The target was 5-formyltetrahydrofolate cyclo-ligase from Rothia.

Target sequence: MKPEPSTVSAPHESNDAPHSKTPEDTALDKQILRSQIRPQRLIVKNARTAAEHEQMKQQYRDHILSLIPKDAQAQTIAAYLPTASEPPITAALHDLHARGHRILVPVVRPARTLAWVVWDPHVEHPLNGLGIAEPEGEEYDTQAFVAADLRLVPALAYARNGRRLGQGGGYYDRIIPALSADKLRESTVGVVFSHEVLESIPYDEWDAVLPRVLTENGIEPLGDSTL

Starting minibinder sequence: MEELRREIERLLREYIEELLERLPEYKKKVKRSIEKKDYANADTDIFFIEMLLEQIDDSINVLAEFAAARGDGGDDGADVLRFFLR

This is the structural model for those sequences.
Amino acid sequence: MKPEPSTVSAPHESNDAPHSKTPEDTALDKQILRSQIRPQRLIVKNARTAAEHEQMKQQYRDHILSLIPKDAQAQTIAAYLPTASEPPITAALHDLHARGHRILVPVVRPARTLAWVVWDPHVEHPLNGLGIAEPEGEEYDTQAFVAADLRLVPALAYARNGRRLGQGGGYYDRIIPALSADKLRESTVGVVFSHEVLESIPYDEWDAVLPRVLTENGIEPLGDSTL
Amino acid sequence: MEELRREIERLLREYIEELLERLPEYKKKVKRSIEKKDYANADTDIFFIEMLLEQIDDSINVLAEFAAARGDGGDDGADVLRFFLR
Repeated sequence: MKPEPSTVSAPHESNDAPHSKTPEDTALDKQILRSQIRPQRLIVKNARTAAEHEQMKQQYRDHILSLIPKDAQAQTIAAYLPTASEPPITAALHDLHARGHRILVPVVRPARTLAWVVWDPHVEHPLNGLGIAEPEGEEYDTQAFVAADLRLVPALAYARNGRRLGQGGGYYDRIIPALSADKLRESTVGVVFSHEVLESIPYDEWDAVLPRVLTENGIEPLGDSTL
Repeated sequence: MEELRREIERLLREYIEELLERLPEYKKKVKRSIEKKDYANADTDIFFIEMLLEQIDDSINVLAEFAAARGDGGDDGADVLRFFLR
């Protein structure tokens, strides 16, 4: 009786074959890509002139406002307050609020969850050490995100197949599956810079897939979705 | 190209310094959460420290690539610049 269940003798087992992508391999590849995109955002932002930055702010404002008809009754928009290196969407949020729309913004809560708070542009919101706003107010759960009339979803990148690369906490990946296909297609839009729409990114099967993206250049379909 | 490289290196060093200056505040937040036995919130505070350290590491890696390219002569980091400015 030989005690050798650990002995591998068959070359057909393909021990050296290209392994199928495991969640751990995908996670490493994502981290490598994040480590390239984050400094690129800082470097590219530094290269913009003040005039180019103002033009970019106006581009995001115009493209986001185009998603809401001017005569729409009060809508609820699930958005976010961008950091200094993220796409500059705040002017759009101010205009939507001035039109009577309700803006929900996320706050981070334990267990990798997001709560949603009504944004009041007339109240200062403290920034944490990463430059992320921490608004205060009544907190709503994921159903507020699901029920919104428009959802703006931040990321570090979107791939042509609709896959999203976030910061790694999985916050949006946990709530996007609660959306129906109609809400995804009709009212959910990823937001990145144009150079962050990539041919491909590493992904797991459970990662969120979005059907379109908004950049400074406008709104583009992703994947095979017919928008 | 040498001036652009030096500007980017200065930007990254200043960014690293800025992020390092923020660490004591997160140390205080973690300590307060632990003292209150609010361990779920302490985990959230640690996640922010992890993000801050990742951003510092990202910037250090770019600086290290510039340093390695300088040792090769000639290009003095031009390929690194093209990668990040593409």

All structures and binding outcomes here were predicted in silico, not measured.

The first mutant had tryptophan in place of the binder's Tyr26 and aspartate in place of Glu54, and recognition of the target was predicted to continue about unaltered. On helix 1, Trp26 still lay against the target's loop residue Gly129 and also reached Asn128. On helix 2, the shorter Asp54 gave up a hydrogen bond to target Gln31 and a salt bridge to Arg38. Either those bonds mattered little or the larger ring compensated. The parent sequence was retained.

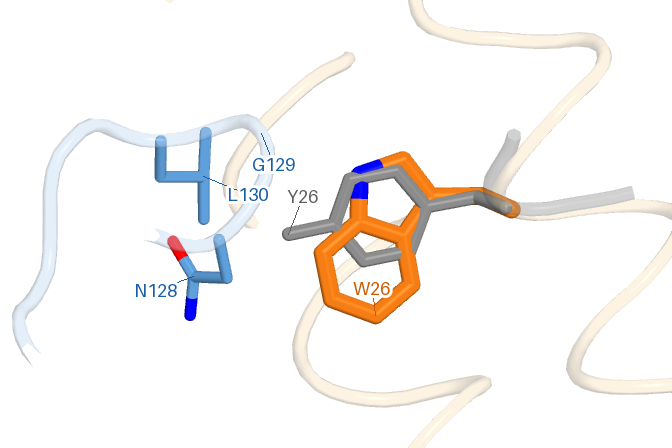
Tryptophan (orange) in place of Tyr26 (gray), with target Asn128, Gly129 and Leu130 (blue). Throughout, dashed lines are the polar contacts of just the one model drawn; the text follows the consensus of the predictions, so the two can differ.

With isoleucine in place of Leu11, lysine in place of Ala40 and glycine in place of Phe47, the complex was expected to form less readily. Ile11 kept its contacts with target Leu42 and Asn46, and Lys40 stayed against Pro110. Gly47 lost the ring's packing on target Arg112, Gly169 and Tyr171, and the hydrogen bond from binder Glu7 to Asn46 also disappeared. The missing ring was the likeliest cause, especially as glycine also destabilizes helices.

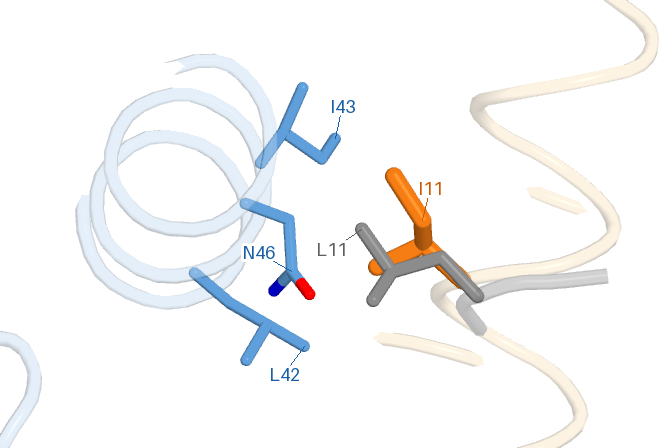
Isoleucine in place of Leu11, with target Leu42, Ile43 and Asn46.

All told, the mutant with glutamate in place of Lys29, leucine in place of Phe48 and glutamate in place of Arg86 was predicted to bind far more weakly. Phe48, on helix 2, had filled a hydrophobic patch formed by target Val108, Leu130 and Ile132, whereas leucine reached only Leu130. Positions 29 and 86 had been marginal to the interface, which pointed to the lost packing, although two charge reversals could also have contributed.

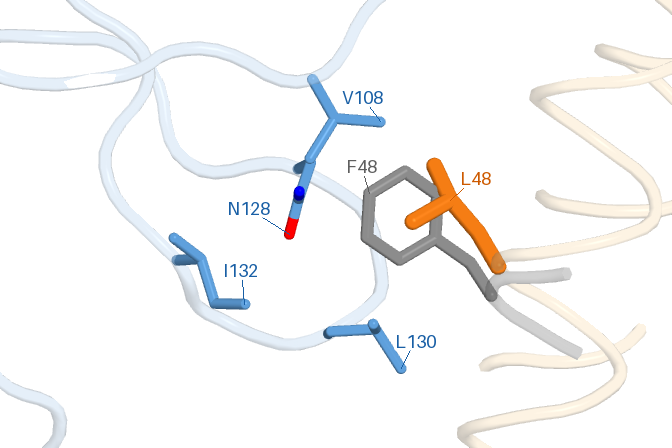
Leucine in place of Phe48, with target Val108, Asn128, Leu130 and Ile132.

Glutamine in place of Arg22, together with isoleucine in place of Tyr26, seemed to do almost nothing to predicted binding. Gln22 lost the arginine's hydrogen bond to the backbone of target Gly129, while Ile26 stayed against that glycine and binder Phe48 came into contact with it. Neither the hydrogen bond nor a ring at position 26 appeared essential, and the parent sequence stood.

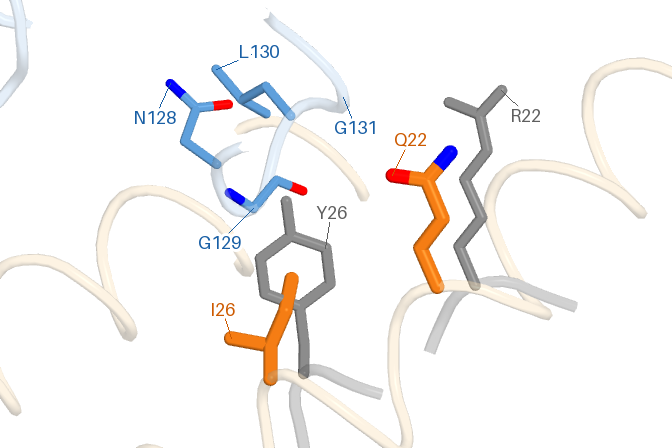
Glutamine in place of Arg22 and isoleucine in place of Tyr26, with target Asn128, Gly129, Leu130 and Gly131.

Under glycine in place of Phe47, glutamine in place of Leu52 and tyrosine in place of Phe83, the modelled interface became far weaker. The binder could not be placed reliably, so the new contacts were unknown. In the parent sequence, Leu52 had rested on target Leu130, and Phe83, on helix 3, on Gln36. Making a hydrophobic contact polar plausibly compounded the loss of the Phe47 ring.

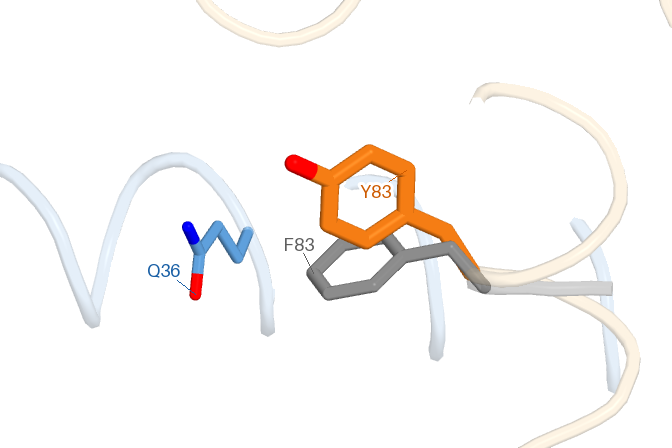
Tyrosine in place of Phe83, laid onto the parent's pose, with target Gln36.

Judged against the parent sequence, asparagine in place of Leu12 with tyrosine in place of Phe83 conferred greatly diminished predicted binding. Again no dependable pose emerged. Leu12 had only grazed target Leu42, so the old contacts did not explain so large a drop. A polar residue there may have disturbed the binder's own helical packing, or the tyrosine may have been poorly tolerated.

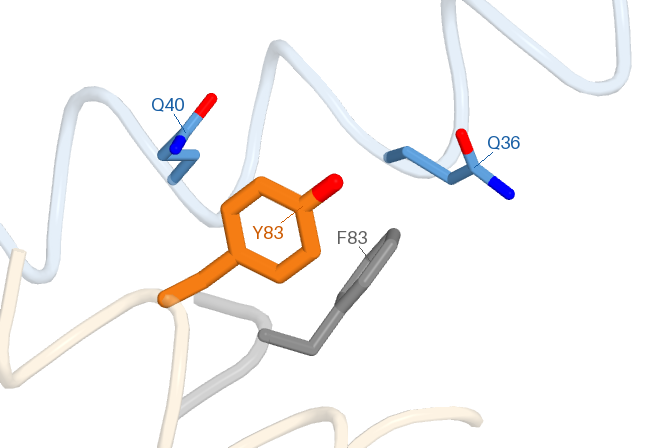
Tyrosine in place of Phe83, laid onto the parent's pose, with target Gln36 and Gln40.

When lysine was put in place of Leu11 and tyrosine in place of Phe83, predicted recognition deteriorated sharply. Lys11 kept target Asn46 but left Leu42, a poor partner for a charged side chain, and Tyr83 made no lasting contact. Binder Asp58 and Val62 also lost their packing on Ser35 and Pro39, respectively. Tyr83 had now appeared in three much poorer mutants, though never alone.

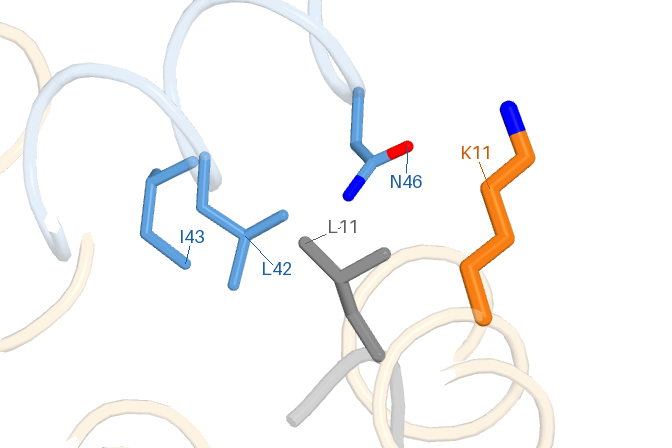
Lysine in place of Leu11, with target Leu42, Ile43 and Asn46.

With tyrosine in place of Leu11 and aspartate in place of Tyr26, the complex was expected to form about as readily. Tyr11 held both target Leu42 and Asn46, suggesting room for a larger uncharged residue, while Asp26 only brushed Gly129. Binder Asp43 gained a salt bridge to Arg112, but Phe83 and Phe84 left Gln36. Gains and losses may have cancelled, and the parent sequence was unchanged.

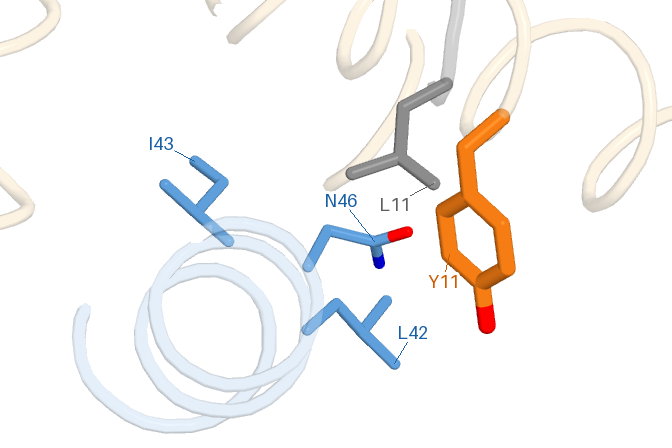
Tyrosine in place of Leu11, with target Leu42, Ile43 and Asn46.

All told, the mutant with valine in place of Leu11, glutamate in place of Asp58 and tyrosine in place of Phe84 was predicted to bind more strongly. Val11 preserved the packing on target Leu42 and Asn46. Glu58, on helix 2, kept the salt bridge to Arg38 and the contacts with Ser35 and Pro39. Tyr84, on helix 3, left Gln36 and Pro39, stayed on Gln40 and Ile43, and gained a backbone hydrogen bond with Gln40. That bond or the longer reach of glutamate may have helped, but neither was tested separately. This mutant became the parent sequence.

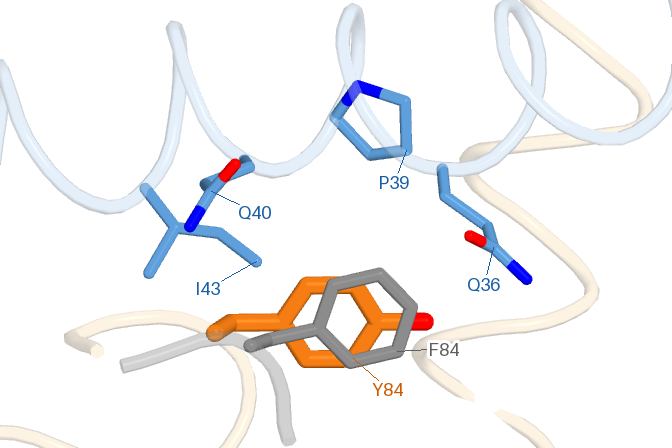
Tyrosine in place of Phe84, with target Gln36, Pro39, Gln40 and Ile43.

Tyrosine in place of Gln55 and glutamine in place of Arg86 seemed to leave predicted binding much as it was. Tyr55, on helix 2, lay against target Arg38 as the glutamine had, and the terminal Gln86 remained at the fringe near Gln40. A ring beside the arginine apparently offered little advantage, and neither mutation was adopted.

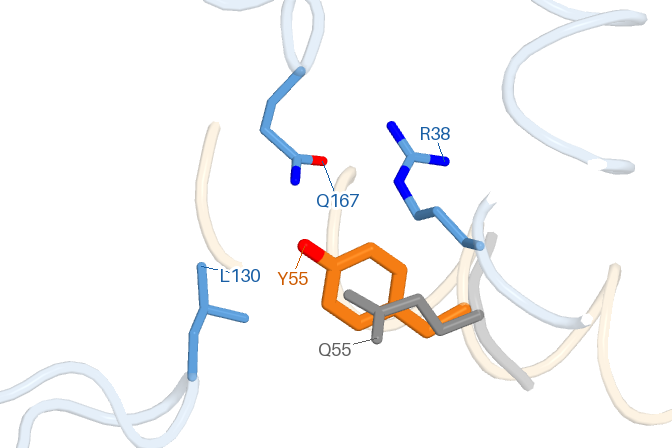
Tyrosine in place of Gln55, with target Arg38, Leu130 and Gln167.

Under leucine in place of Met51, histidine in place of Glu54 and tyrosine in place of Leu85, the modelled interface became weaker. Leu51 retained target Leu130 and Gln167, but His54 traded the Arg38 salt bridge for packing on Gln31. Tyr85 moved from Ile43 and Val44 to Ala47, and neighboring Tyr84 lost its backbone hydrogen bond. Since Asp54 had earlier lost the salt bridge without evident cost, the disturbance at the end of helix 3 seemed the likelier explanation, though losing the negative charge could also have mattered.

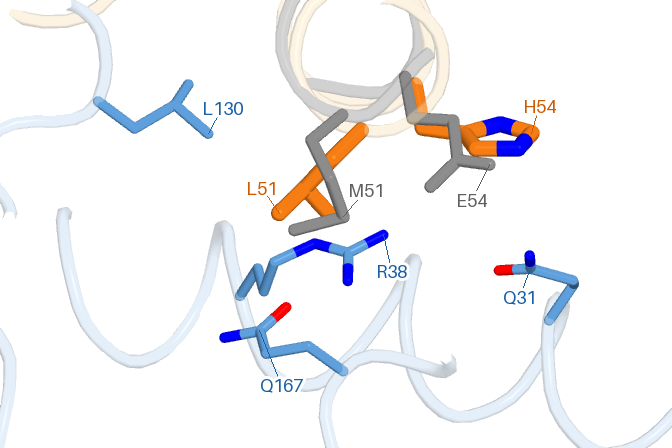
Leucine in place of Met51 and histidine in place of Glu54, with target Gln31, Arg38, Leu130 and Gln167.

Judged against the parent sequence, glycine in place of Met51, isoleucine in place of Leu52 and lysine in place of Glu58 conferred much poorer predicted binding. The pose was too uncertain to read. Glycine removed the side chain that had covered target Leu130 and Gln167, isoleucine reshaped another Leu130 contact, and lysine put a positive charge where an acid had paired with Arg38. Both repulsion and lost packing were plausible causes.

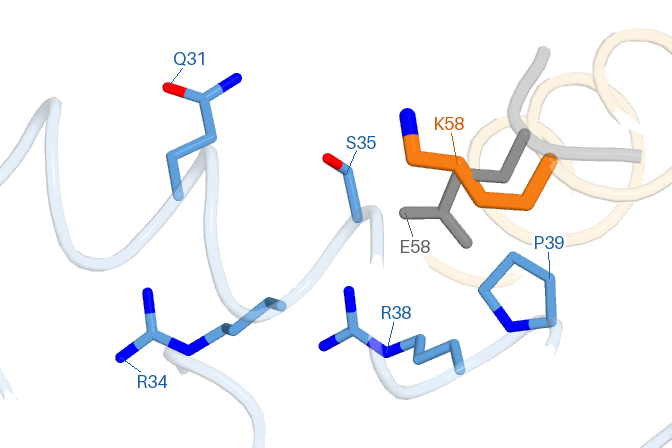
Lysine in place of Glu58, with target Gln31, Arg34, Ser35, Arg38 and Pro39.

When tryptophan was put in place of Leu52, asparagine in place of Glu54 and glutamate in place of Val62, predicted recognition deteriorated greatly. No trustworthy pose was found. Tryptophan may have been too bulky beside target Leu130, asparagine removed a charge partner of Arg38, and glutamate introduced a charge where valine had met the nonpolar ring of Pro39. Their effects could not be separated.

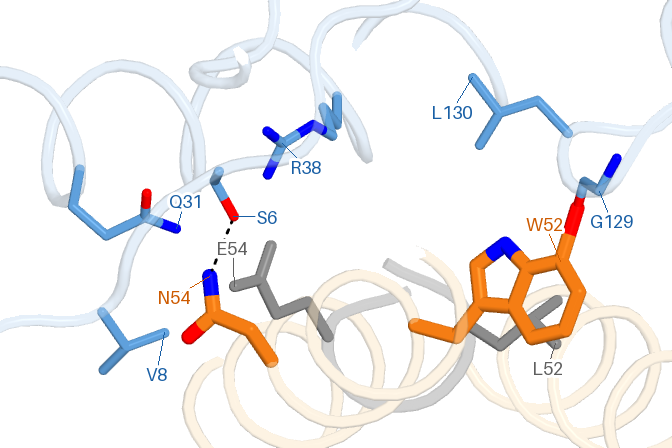
Tryptophan in place of Leu52 and asparagine in place of Glu54, with target Gln31, Arg38, Gly129 and Leu130 among the residues drawn.

With asparagine in place of Tyr15, alanine in place of Phe47 and methionine in place of Gln55, the complex was expected to form less readily. Asn15 still met target Leu42, and Met55 still met Arg38. Ala47, however, hardly reached Arg112 and lost Gly168, Gly169 and Tyr171. Because alanine suits helices, this suggested that the ring's packing mattered, beyond any helix destabilization in the glycine mutants.

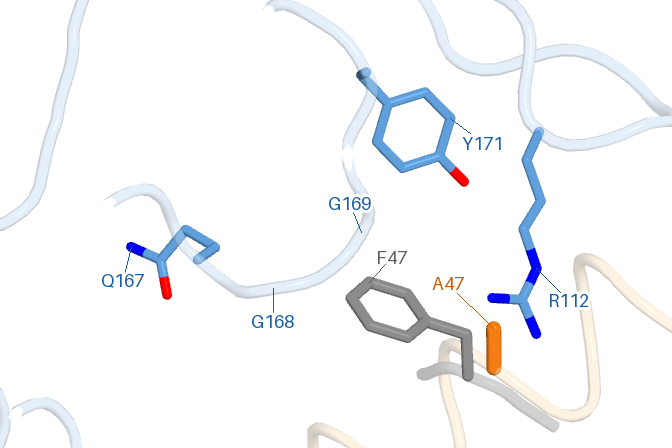
Alanine in place of Phe47, with target Arg112, Gln167, Gly168, Gly169 and Tyr171.

All told, the mutant with aspartate in place of Ala40, asparagine in place of Ser59 and glutamine in place of Arg86 was predicted to bind more strongly. On helix 2, Asp40 settled against target Pro110 and Ala111, which alanine had only skimmed, and Asn59 came just within reach of Pro39 and Leu42. Binder Glu58 added packing on Arg38. Gln86 stayed peripheral and had already appeared in a neutral mutant. The closer fit at position 40, with an acid near the target's Arg109 and Arg112, was a reasonable but unproven explanation. All three mutations entered the parent sequence.

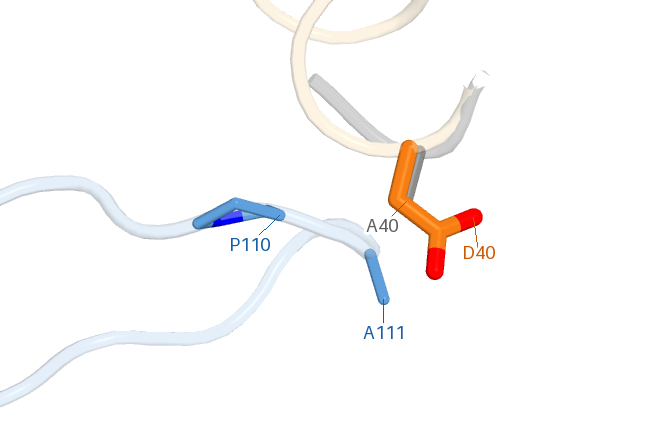
Aspartate in place of Ala40, with target Pro110 and Ala111.

Arginine in place of Tyr26, together with lysine in place of Phe83, seemed to help predicted binding. Arg26 stayed against target Gly129, and Lys83 had no persistent contact where phenylalanine had by then only grazed Gln40. Binder Phe48 gained Gly129, while Arg22 lost a hydrogen bond to the backbone of Leu130. These small shifts did not clearly explain the gain. Both mutations were carried forward.

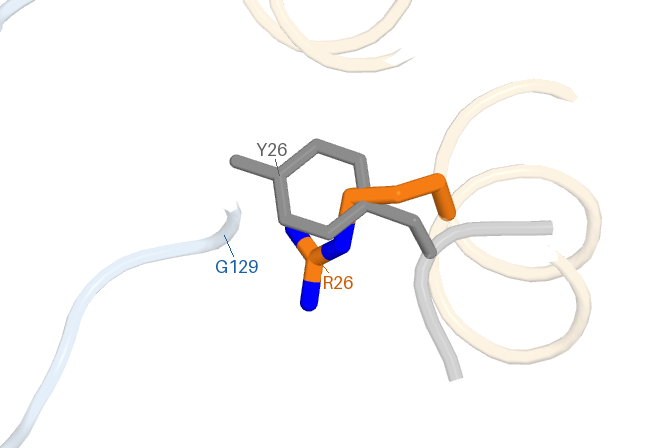
Arginine in place of Tyr26, with target Gly129.

That mutant was the best overall, with a confidently modelled interface and far better predicted binding than the start. It carried Val11, Arg26, Asp40, Glu58, Asn59, Lys83, Tyr84 and Gln86.

Final sequence: MEELRREIERVLREYIEELLERLPERKKKVKRSIEKKDYDNADTDIFFIEMLLEQIDENINVLAEFAAARGDGGDDGADVLRKYLQ

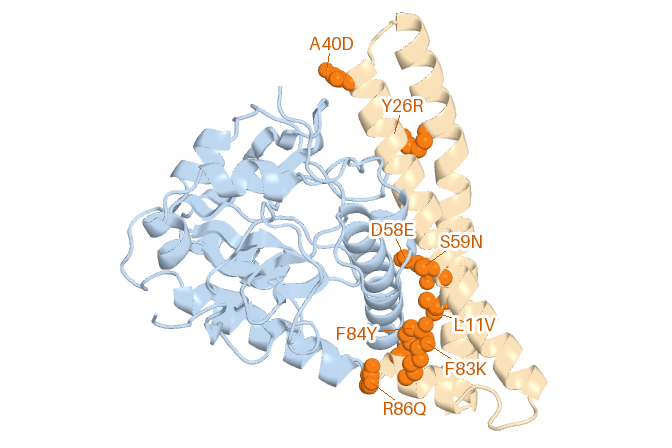
The final complex, with the target in pale blue, the binder in pale orange and the side chains that differ from the start as orange spheres.

The predictions favored a hydrophobic center on binder helix 2. It comprised an aromatic Phe47 against target Arg112, Gly169 and Tyr171, an aromatic Phe48 against Val108 and the loop around Leu130, and Met51 and Leu52 on Leu130 itself. Acids suited the surrounding positions, with Glu54 and Glu58 pairing with target Arg38, Asp43 pairing with Arg112, and Asp40 resting on Pro110 and Ala111. The target's helical surface from Pro39 to Ala47 was best matched by largely nonpolar side chains at binder positions 8, 11, 12, 15, 62, 84 and 85. Position 26 accepted varied chemistry, and position 55 tolerated a ring.

The predictions disfavored mutants that shrank Phe47 or Phe48, replaced Leu52, removed the acid at 54 or 58, put charge at 11 or 62, or carried asparagine at 12 or tyrosine at 83 or 85. Because every mutant combined several mutations, each of these preferences remained an inference.